Biochemist: An arginine on a helix of the target, Toxin ParE1/3/4, meets a phenylalanine and several acidic side chains of our 91-residue minibinder.

The target is: MEYKLSRQARTNIKDIARYTKRYFGDDQTQEYLGGLYYSFELLAENPKLGREWSEGKRRYVYRMHIVYYRLTPSGPLITEVRHTAMA

The starting binder is: QQLSAEELIALARRLMQAIRSGEAPEEEVRRVRRMLRRRVRRMLREARAGRRSMSEVFPIIFAQFDLEDTVDDVYGEDEEDDDERRRRRLQ

Backbone model:
């Protein structure tokens, strides 16, 4: 299976990259975003790895962010990536 | 022959222009979207293995995002609308 990113998720990822680069620098951005993308690959291989928290809606915790997604016939659709303080 | 990351980014930018002008063949849009998706996945795996810097990966990730945004702007978002369309048909 392959994962997909919604428009909101793409916007969330851009914001995370900008924030991390601005306040923590390139090395931290590289590590954090690399691990975030690895989480998406894990969800593509194991779609039920995250918890169902509402009908058809699942979430997976990666460090300081929660990856929200739903299952589709072609694989997980990542719908949002939100900071845990905002969840 | 594999395109370089720079060549693939340039191809994506030309395709975005063709999409906005209404002149992009649907098959070409699908092909380039698939190429970007596969290239990003490969480069991310290499970066995780320590064989590539994420600084090399971000430009192609953002080109991929720009192409996906362009597709959404012109053709509409399919993934987020599927549940709404299905619900409307059932009403």
């Amino acid at each position: 299976m392959e994962y997909k990113l919604s428009r909101q998720a793409r916007t969330n990822i851009k914001d995370i990259a900008r924030y991390t680069k601005r306040y923590f620098g390139d090395d931290q951005t590289q590590e954090y975003l690399g691990g975030l993308y690895y989480s998406f690959e894990l969800l593509a291989e194991n779609p039920k790895l995250g918890r169902e928290w509402s009908e058809g809606k699942r979430r997976y915790v990666y460090r300081m962010h929660i990856v929200y997604y739903r299952l589709t016939p072609s694989g997980p659709l990542i719908t949002e990536v939100r900071h845990t303080a905002m969840a | 022959q594999q395109l370089s990351a720079e060549e693939l980014i340039a191809l994506a930018r030309r395709l975005m222009q063709a999409i906005r002008s209404g002149e992009a063949p649907e098959e070409e849009v699908r092909r380039v979207r698939r190429m970007l998706r596969r290239r990003v996945r490969r480069m991310l795996r290499e970066a995780r293995a320590g064989r590539r810097s994420m600084s090399e990966v971000f430009p192609i990730i953002f080109a991929q995002f720009d192409l996906e945004d362009t597709v959404d702007d012109v053709y509409g978002e399919d993934e987020e609308d599927d549940d709404e369309r299905r619900r409307r048909r059932l009403q």

Structural biologist: That is target Arg10; any residue I don't assign to the target is the binder's. All structures and outcomes here are computed, not measured.

Biochemist: Phe62 rests against target Lys14, and Glu68 against target Arg10. How does Phe62 to Pro with Glu68 to Tyr look for binding?

Structural biologist: Poor; predicted binding deteriorates sharply, and no reliable pose emerges. Proline probably disrupts helix 3, though either edit could be responsible.

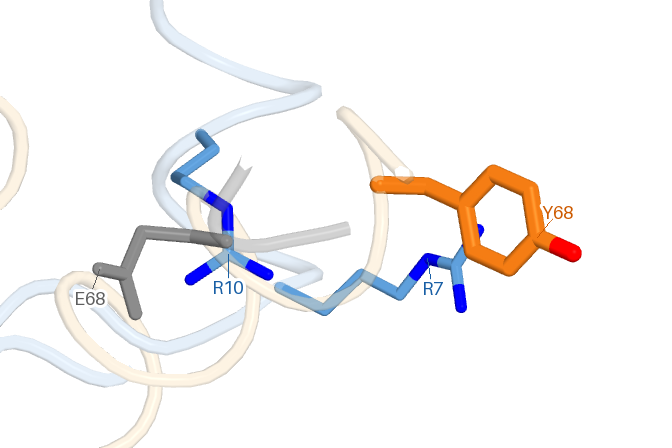
Glu68 to Tyr, overlaid on the earlier pose, with the old side chain gray, the new orange, and target Arg7 and Arg10 blue. These views use one predicted model apiece and draw its polar contacts as dashes; the text goes by what most predictions agree on, which may be fewer bonds.

Biochemist: Gln64, in helix 3, has no steady partner. Does Gln64 to Arg strengthen binding?

Structural biologist: No, predicted binding weakens greatly. The binder's placement becomes uncertain, and the contacts don't explain why.

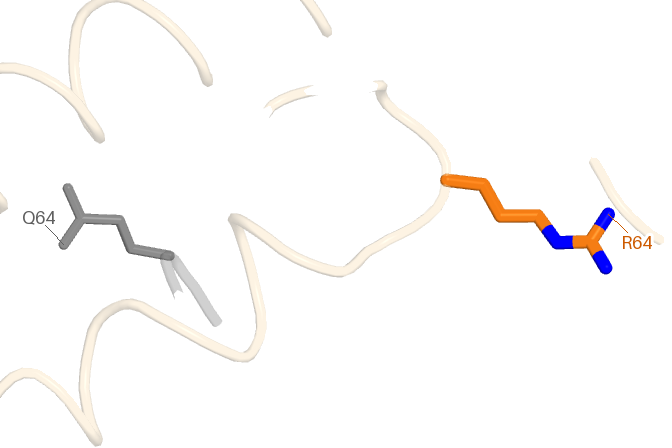
Gln64 to Arg, overlaid on the earlier pose, with no target residue near enough to draw.

Biochemist: Loop residue Ser53 hydrogen-bonds to target Gln30, and Glu79 in helix 4 grazes target Arg70. Characterise Ser53 to Tyr with Glu79 to Val.

Structural biologist: Unfavourable: modelled binding suffers badly, without a dependable pose. Tyrosine may be too bulky for serine's place, but this mutant can't separate the edits.

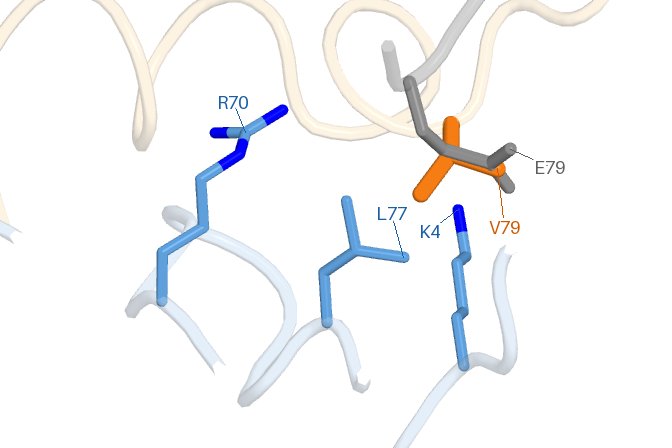
Glu79 to Val, overlaid on the earlier pose, with target Lys4, Arg70 and Leu77.

Biochemist: Met54, in helix 3, lies against target Gln30 and Gly34. Is binding preserved with Met54 to Leu?

Structural biologist: Yes, essentially preserved in the prediction. Leucine, also hydrophobic, seems to cover the same patch, although Phe58 loses target Thr29. Methionine stays.

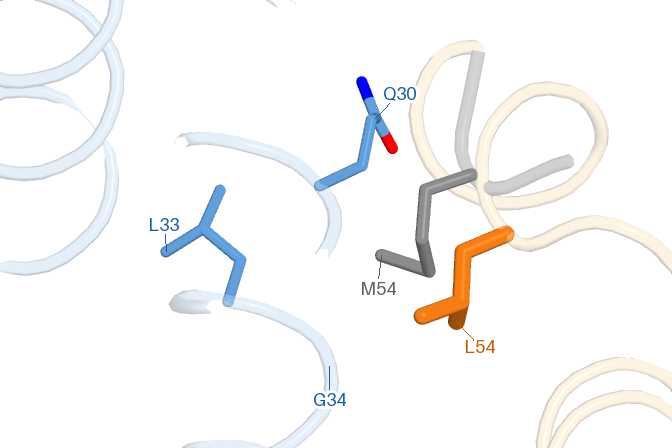
Met54 to Leu, with target Gln30, Leu33 and Gly34.

Biochemist: Loop residue Glu77 touches target Arg7. Is Glu77 to Gly enhancing, neutral or detrimental?

Structural biologist: Neutral for computed affinity. The contact disappears, so it probably contributes little. The starting design stands.

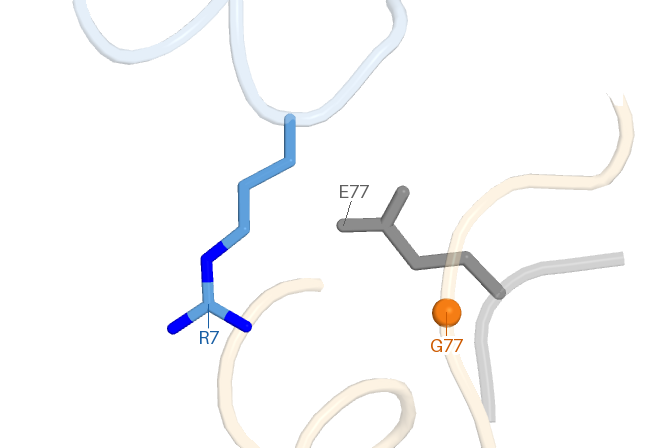
Glu77 to Gly, with target Arg7.

Biochemist: Asp66 in helix 3 forms a salt bridge with target Lys14, while Asp83 in helix 4 has no stable contact. Is Asp66 to Val with Asp83 to Tyr bad news?

Structural biologist: No, it's good news: predicted binding improves, making this the best design so far. Val66 gives up the bridge, while Tyr83 settles against target Arg70, Thr72 and Leu77. The pose shifts: Leu44 gains target Gly34 and Tyr38, and Arg41 trades target Glu2 for Glu41. A ring covering those target strands plausibly helps, though neither edit is tested alone.

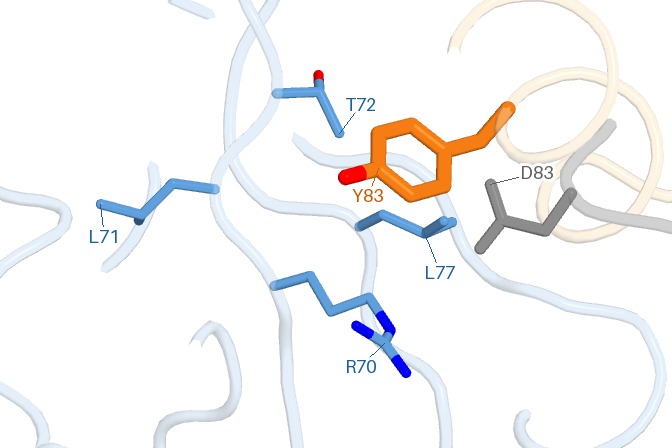
Asp83 to Tyr, the old binder overlaid on the new pose, with target Arg70, Leu71, Thr72 and Leu77.

Biochemist: Now Arg41 in helix 2 touches target Glu41, and Asp72 in helix 3 bridges target Arg7 and Arg10. How does Arg41 to Trp with Asp72 to Glu look?

Structural biologist: Poor; computed binding deteriorates greatly. Trp41 touches target Glu41 and hydrogen-bonds to target Glu45, while Glu72 keeps both bridges. Losing a positive charge beside those glutamates may contribute.

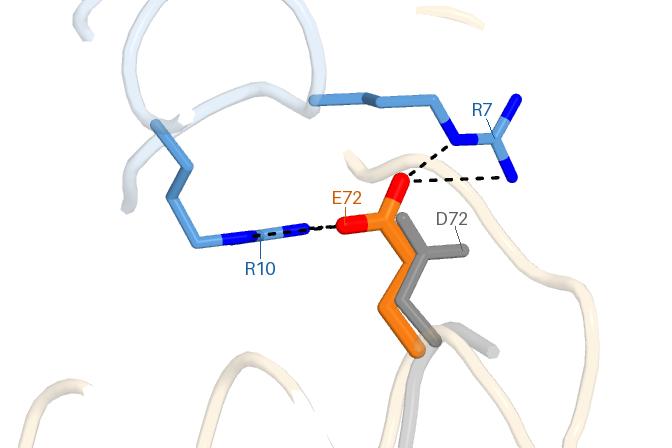
Asp72 to Glu, with target Arg7 and Arg10.

Biochemist: Asp69 in helix 3 pairs with target Arg10 and Lys14, and Tyr83 covers the target strands. Does Asp69 to Trp with Tyr83 to Leu bring stronger binding?

Structural biologist: No, predicted binding weakens drastically, leaving no trustworthy pose. Removing the acid, losing the tyrosine ring, or both could explain it.

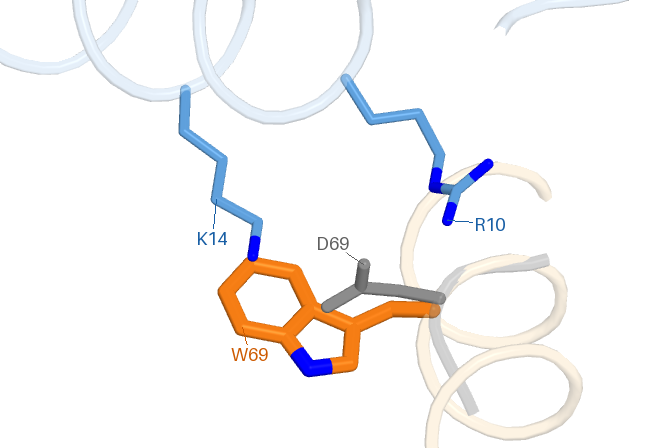
Asp69 to Trp, overlaid on the earlier pose, with target Arg10 and Lys14.

Biochemist: Return to Asp72, bridging target Arg7 and Arg10. Characterise Asp72 to Glu alone.

Structural biologist: Unfavourable: modelled binding suffers. Both bridges survive, so the contacts don't explain it; perhaps the longer chain fits less comfortably. The double mutant fares worse still, suggesting Trp41 carries its own cost.

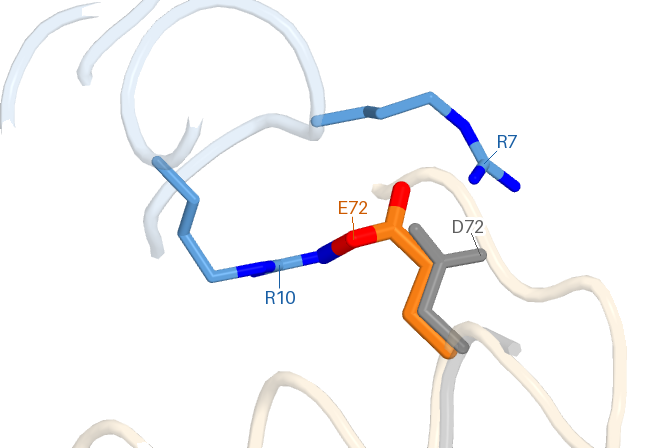
Asp72 to Glu, beside target Arg7 and Arg10.

Biochemist: Phe58 in helix 3 meets target Gln30 and Leu33; Glu80 in helix 4 meets target Leu77 and Thr79. Does binding survive Phe58 to Leu with Glu80 to Val?

Structural biologist: Yes, it is predicted to be essentially preserved. Leu58 keeps target Leu33, while Val80 disengages. The pose shifts, and regained contacts, including Phe62 with target Lys14, may compensate. Neither edit is kept.

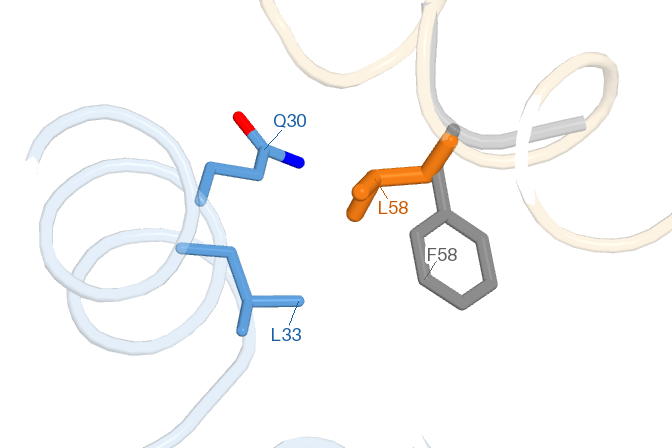
Phe58 to Leu, the old binder overlaid on the new pose, with target Gln30 and Leu33.

Biochemist: Arg41 leans on target Glu41. How would you classify Arg41 to Asn?

Structural biologist: Strongly detrimental to predicted affinity. Asn41 only brushes target Glu2 and Tyr3. In the shifted pose, Leu44 loses target Gly34 and Tyr38, and Arg45 loses its bridge to target Glu45. As with tryptophan, the missing positive charge may matter.

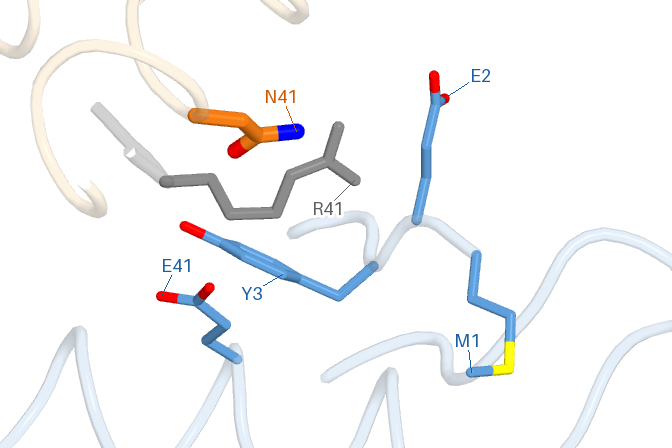
Arg41 to Asn, with target Met1, Glu2, Tyr3 and Glu41.

Biochemist: Loop residue Asp78 touches target Arg7 and hydrogen-bonds to its backbone. Is Asp78 to Tyr bad news?

Structural biologist: Yes, expected binding falls. Tyr78 finds no lasting contact, Glu79 loses its bridge to target Lys4, and Tyr83 loses target Thr72. Although Glu77 takes over the backbone bond, aspartate may position helix 4 better.

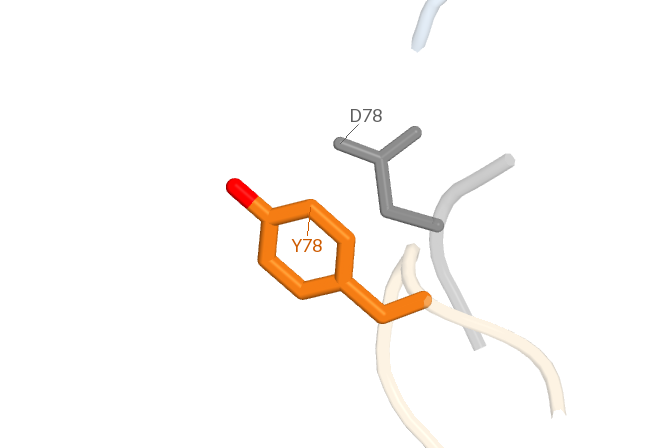
Asp78 to Tyr, the old binder overlaid on the new pose, with no target residue near enough to draw.

Biochemist: Glu79 bridges target Lys4 and lies against both it and target Leu5. How does Glu79 to Pro look?

Structural biologist: Promising: predicted binding improves, and this becomes the best design so far. Pro79 keeps the packing without the bridge, and Glu80 gains target Ser6. Proline often suits the start of a helix and may steady helix 4.

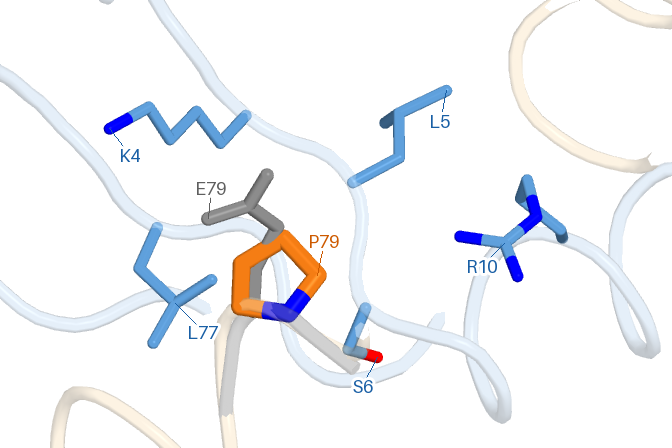
Glu79 to Pro, with target Lys4, Leu5, Ser6, Arg10 and Leu77.

Biochemist: Arg39 in helix 2 has no steady partner; Phe65 in helix 3 nestles against target Arg10, Ile13 and Lys14. Does Arg39 to Ala with Phe65 to Leu strengthen binding?

Structural biologist: No, modelled binding weakens. Ala39 stays off the target, Leu65 reaches only target Arg10, and Leu44 and Arg45 lose contacts. Leucine probably underfills the ring's space, though Ala39 could contribute.

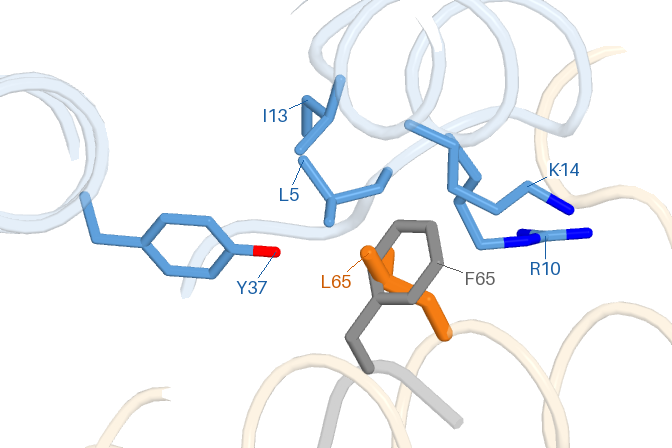
Phe65 to Leu, with target Leu5, Arg10, Ile13, Lys14 and Tyr37.

Biochemist: Glu26 in helix 2 makes no consistent contact, while Asp72 holds target Arg7 and Arg10. Characterise Glu26 to Pro with Asp72 to Thr.

Structural biologist: Very unfavourable: computed binding suffers heavily. Pro26 gains no contact. Thr72 hydrogen-bonds to target Arg10 but loses both bridges, and Pro79 leaves target Leu5. The lost charge is a likely factor.

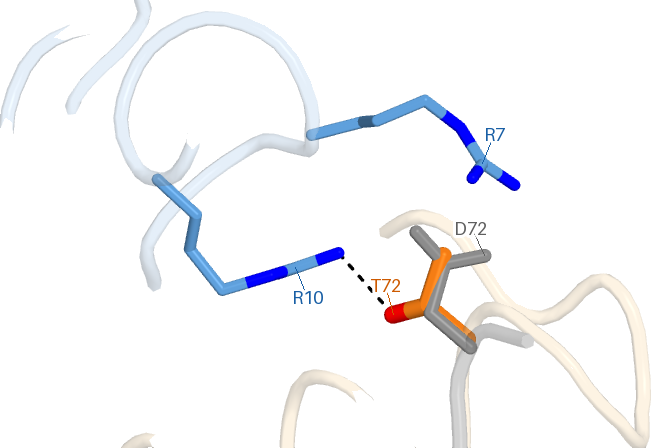
Asp72 to Thr, with target Arg7 and Arg10.

Biochemist: Glu84 in helix 4 also lacks a regular partner. Is binding preserved when Asp72 to Thr comes with Glu84 to Leu instead?

Structural biologist: No, predicted binding is reduced. Leu84 stays unengaged, Thr72 again lacks the bridges, and Arg87 approaches the like-charged target Arg70. Threonine is the shared suspect; the previous mutant's larger loss may reflect Pro26.

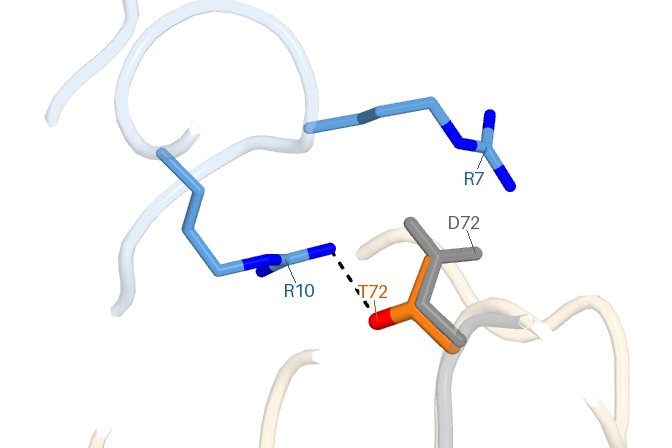
Asp72 to Thr, beside target Arg7 and Arg10.

Biochemist: Gln64 now skims target Tyr3 and Tyr37, while Val66 has no steady contact. How would you classify Gln64 to Arg with Val66 to Asp?

Structural biologist: Severely detrimental to predicted affinity, with no convincing pose. Arg64 is the likelier cause, since it also harms the starting design alone; it may crowd those tyrosines.

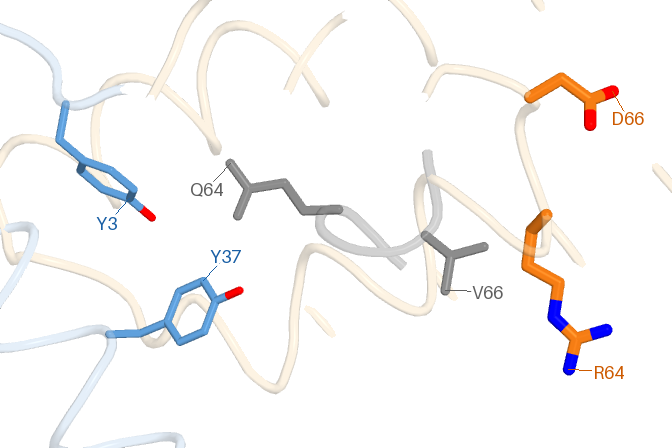
Gln64 to Arg and Val66 to Asp, overlaid on the earlier pose, with target Tyr3 and Tyr37.

Biochemist: Which design comes out best?

Structural biologist: The one carrying Asp66 to Val, Glu79 to Pro and Asp83 to Tyr, with a confidently modelled interface and far better predicted binding than the start.

Its sequence is: QQLSAEELIALARRLMQAIRSGEAPEEEVRRVRRMLRRRVRRMLREARAGRRSMSEVFPIIFAQFVLEDTVDDVYGEDPEDDYERRRRRLQ

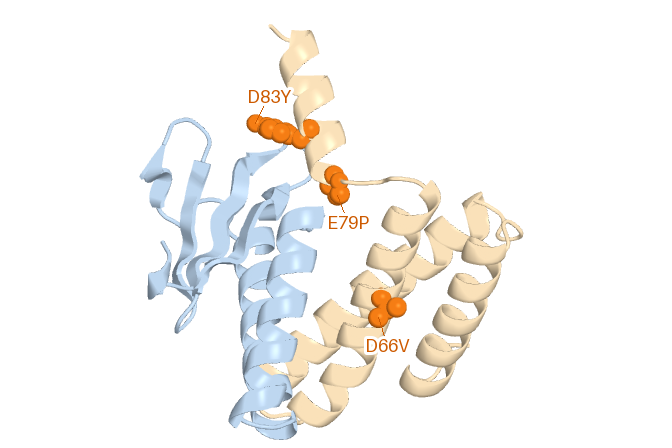
The final complex, with the target pale blue, the binder pale orange, and side chains differing from the start as orange spheres.

Biochemist: So what does this target want from a binder?

Structural biologist: The predictions favour matched charges around a hydrophobic centre. On helix 3, Asp69 and the short acid Asp72 face the basic patch of target Arg7, Arg10 and Lys14, beside the large ring of Phe65. On helix 2, Arg41 and Arg45 meet target glutamates, while Leu44 lies against target Tyr37 and Tyr38. Asp78 holds the target backbone, Pro79 begins helix 4, and aromatic Tyr83, which arrives together with Val66, covers the target strands. Positions 54 and 58 appear to tolerate leucine.

The predictions disfavour arginine at 64, tryptophan or asparagine at 41, tyrosine at 78, and lengthening the acid at 72. Paired edits also caution against neutralising 69 or 72, shrinking 65, and placing proline inside helix 3.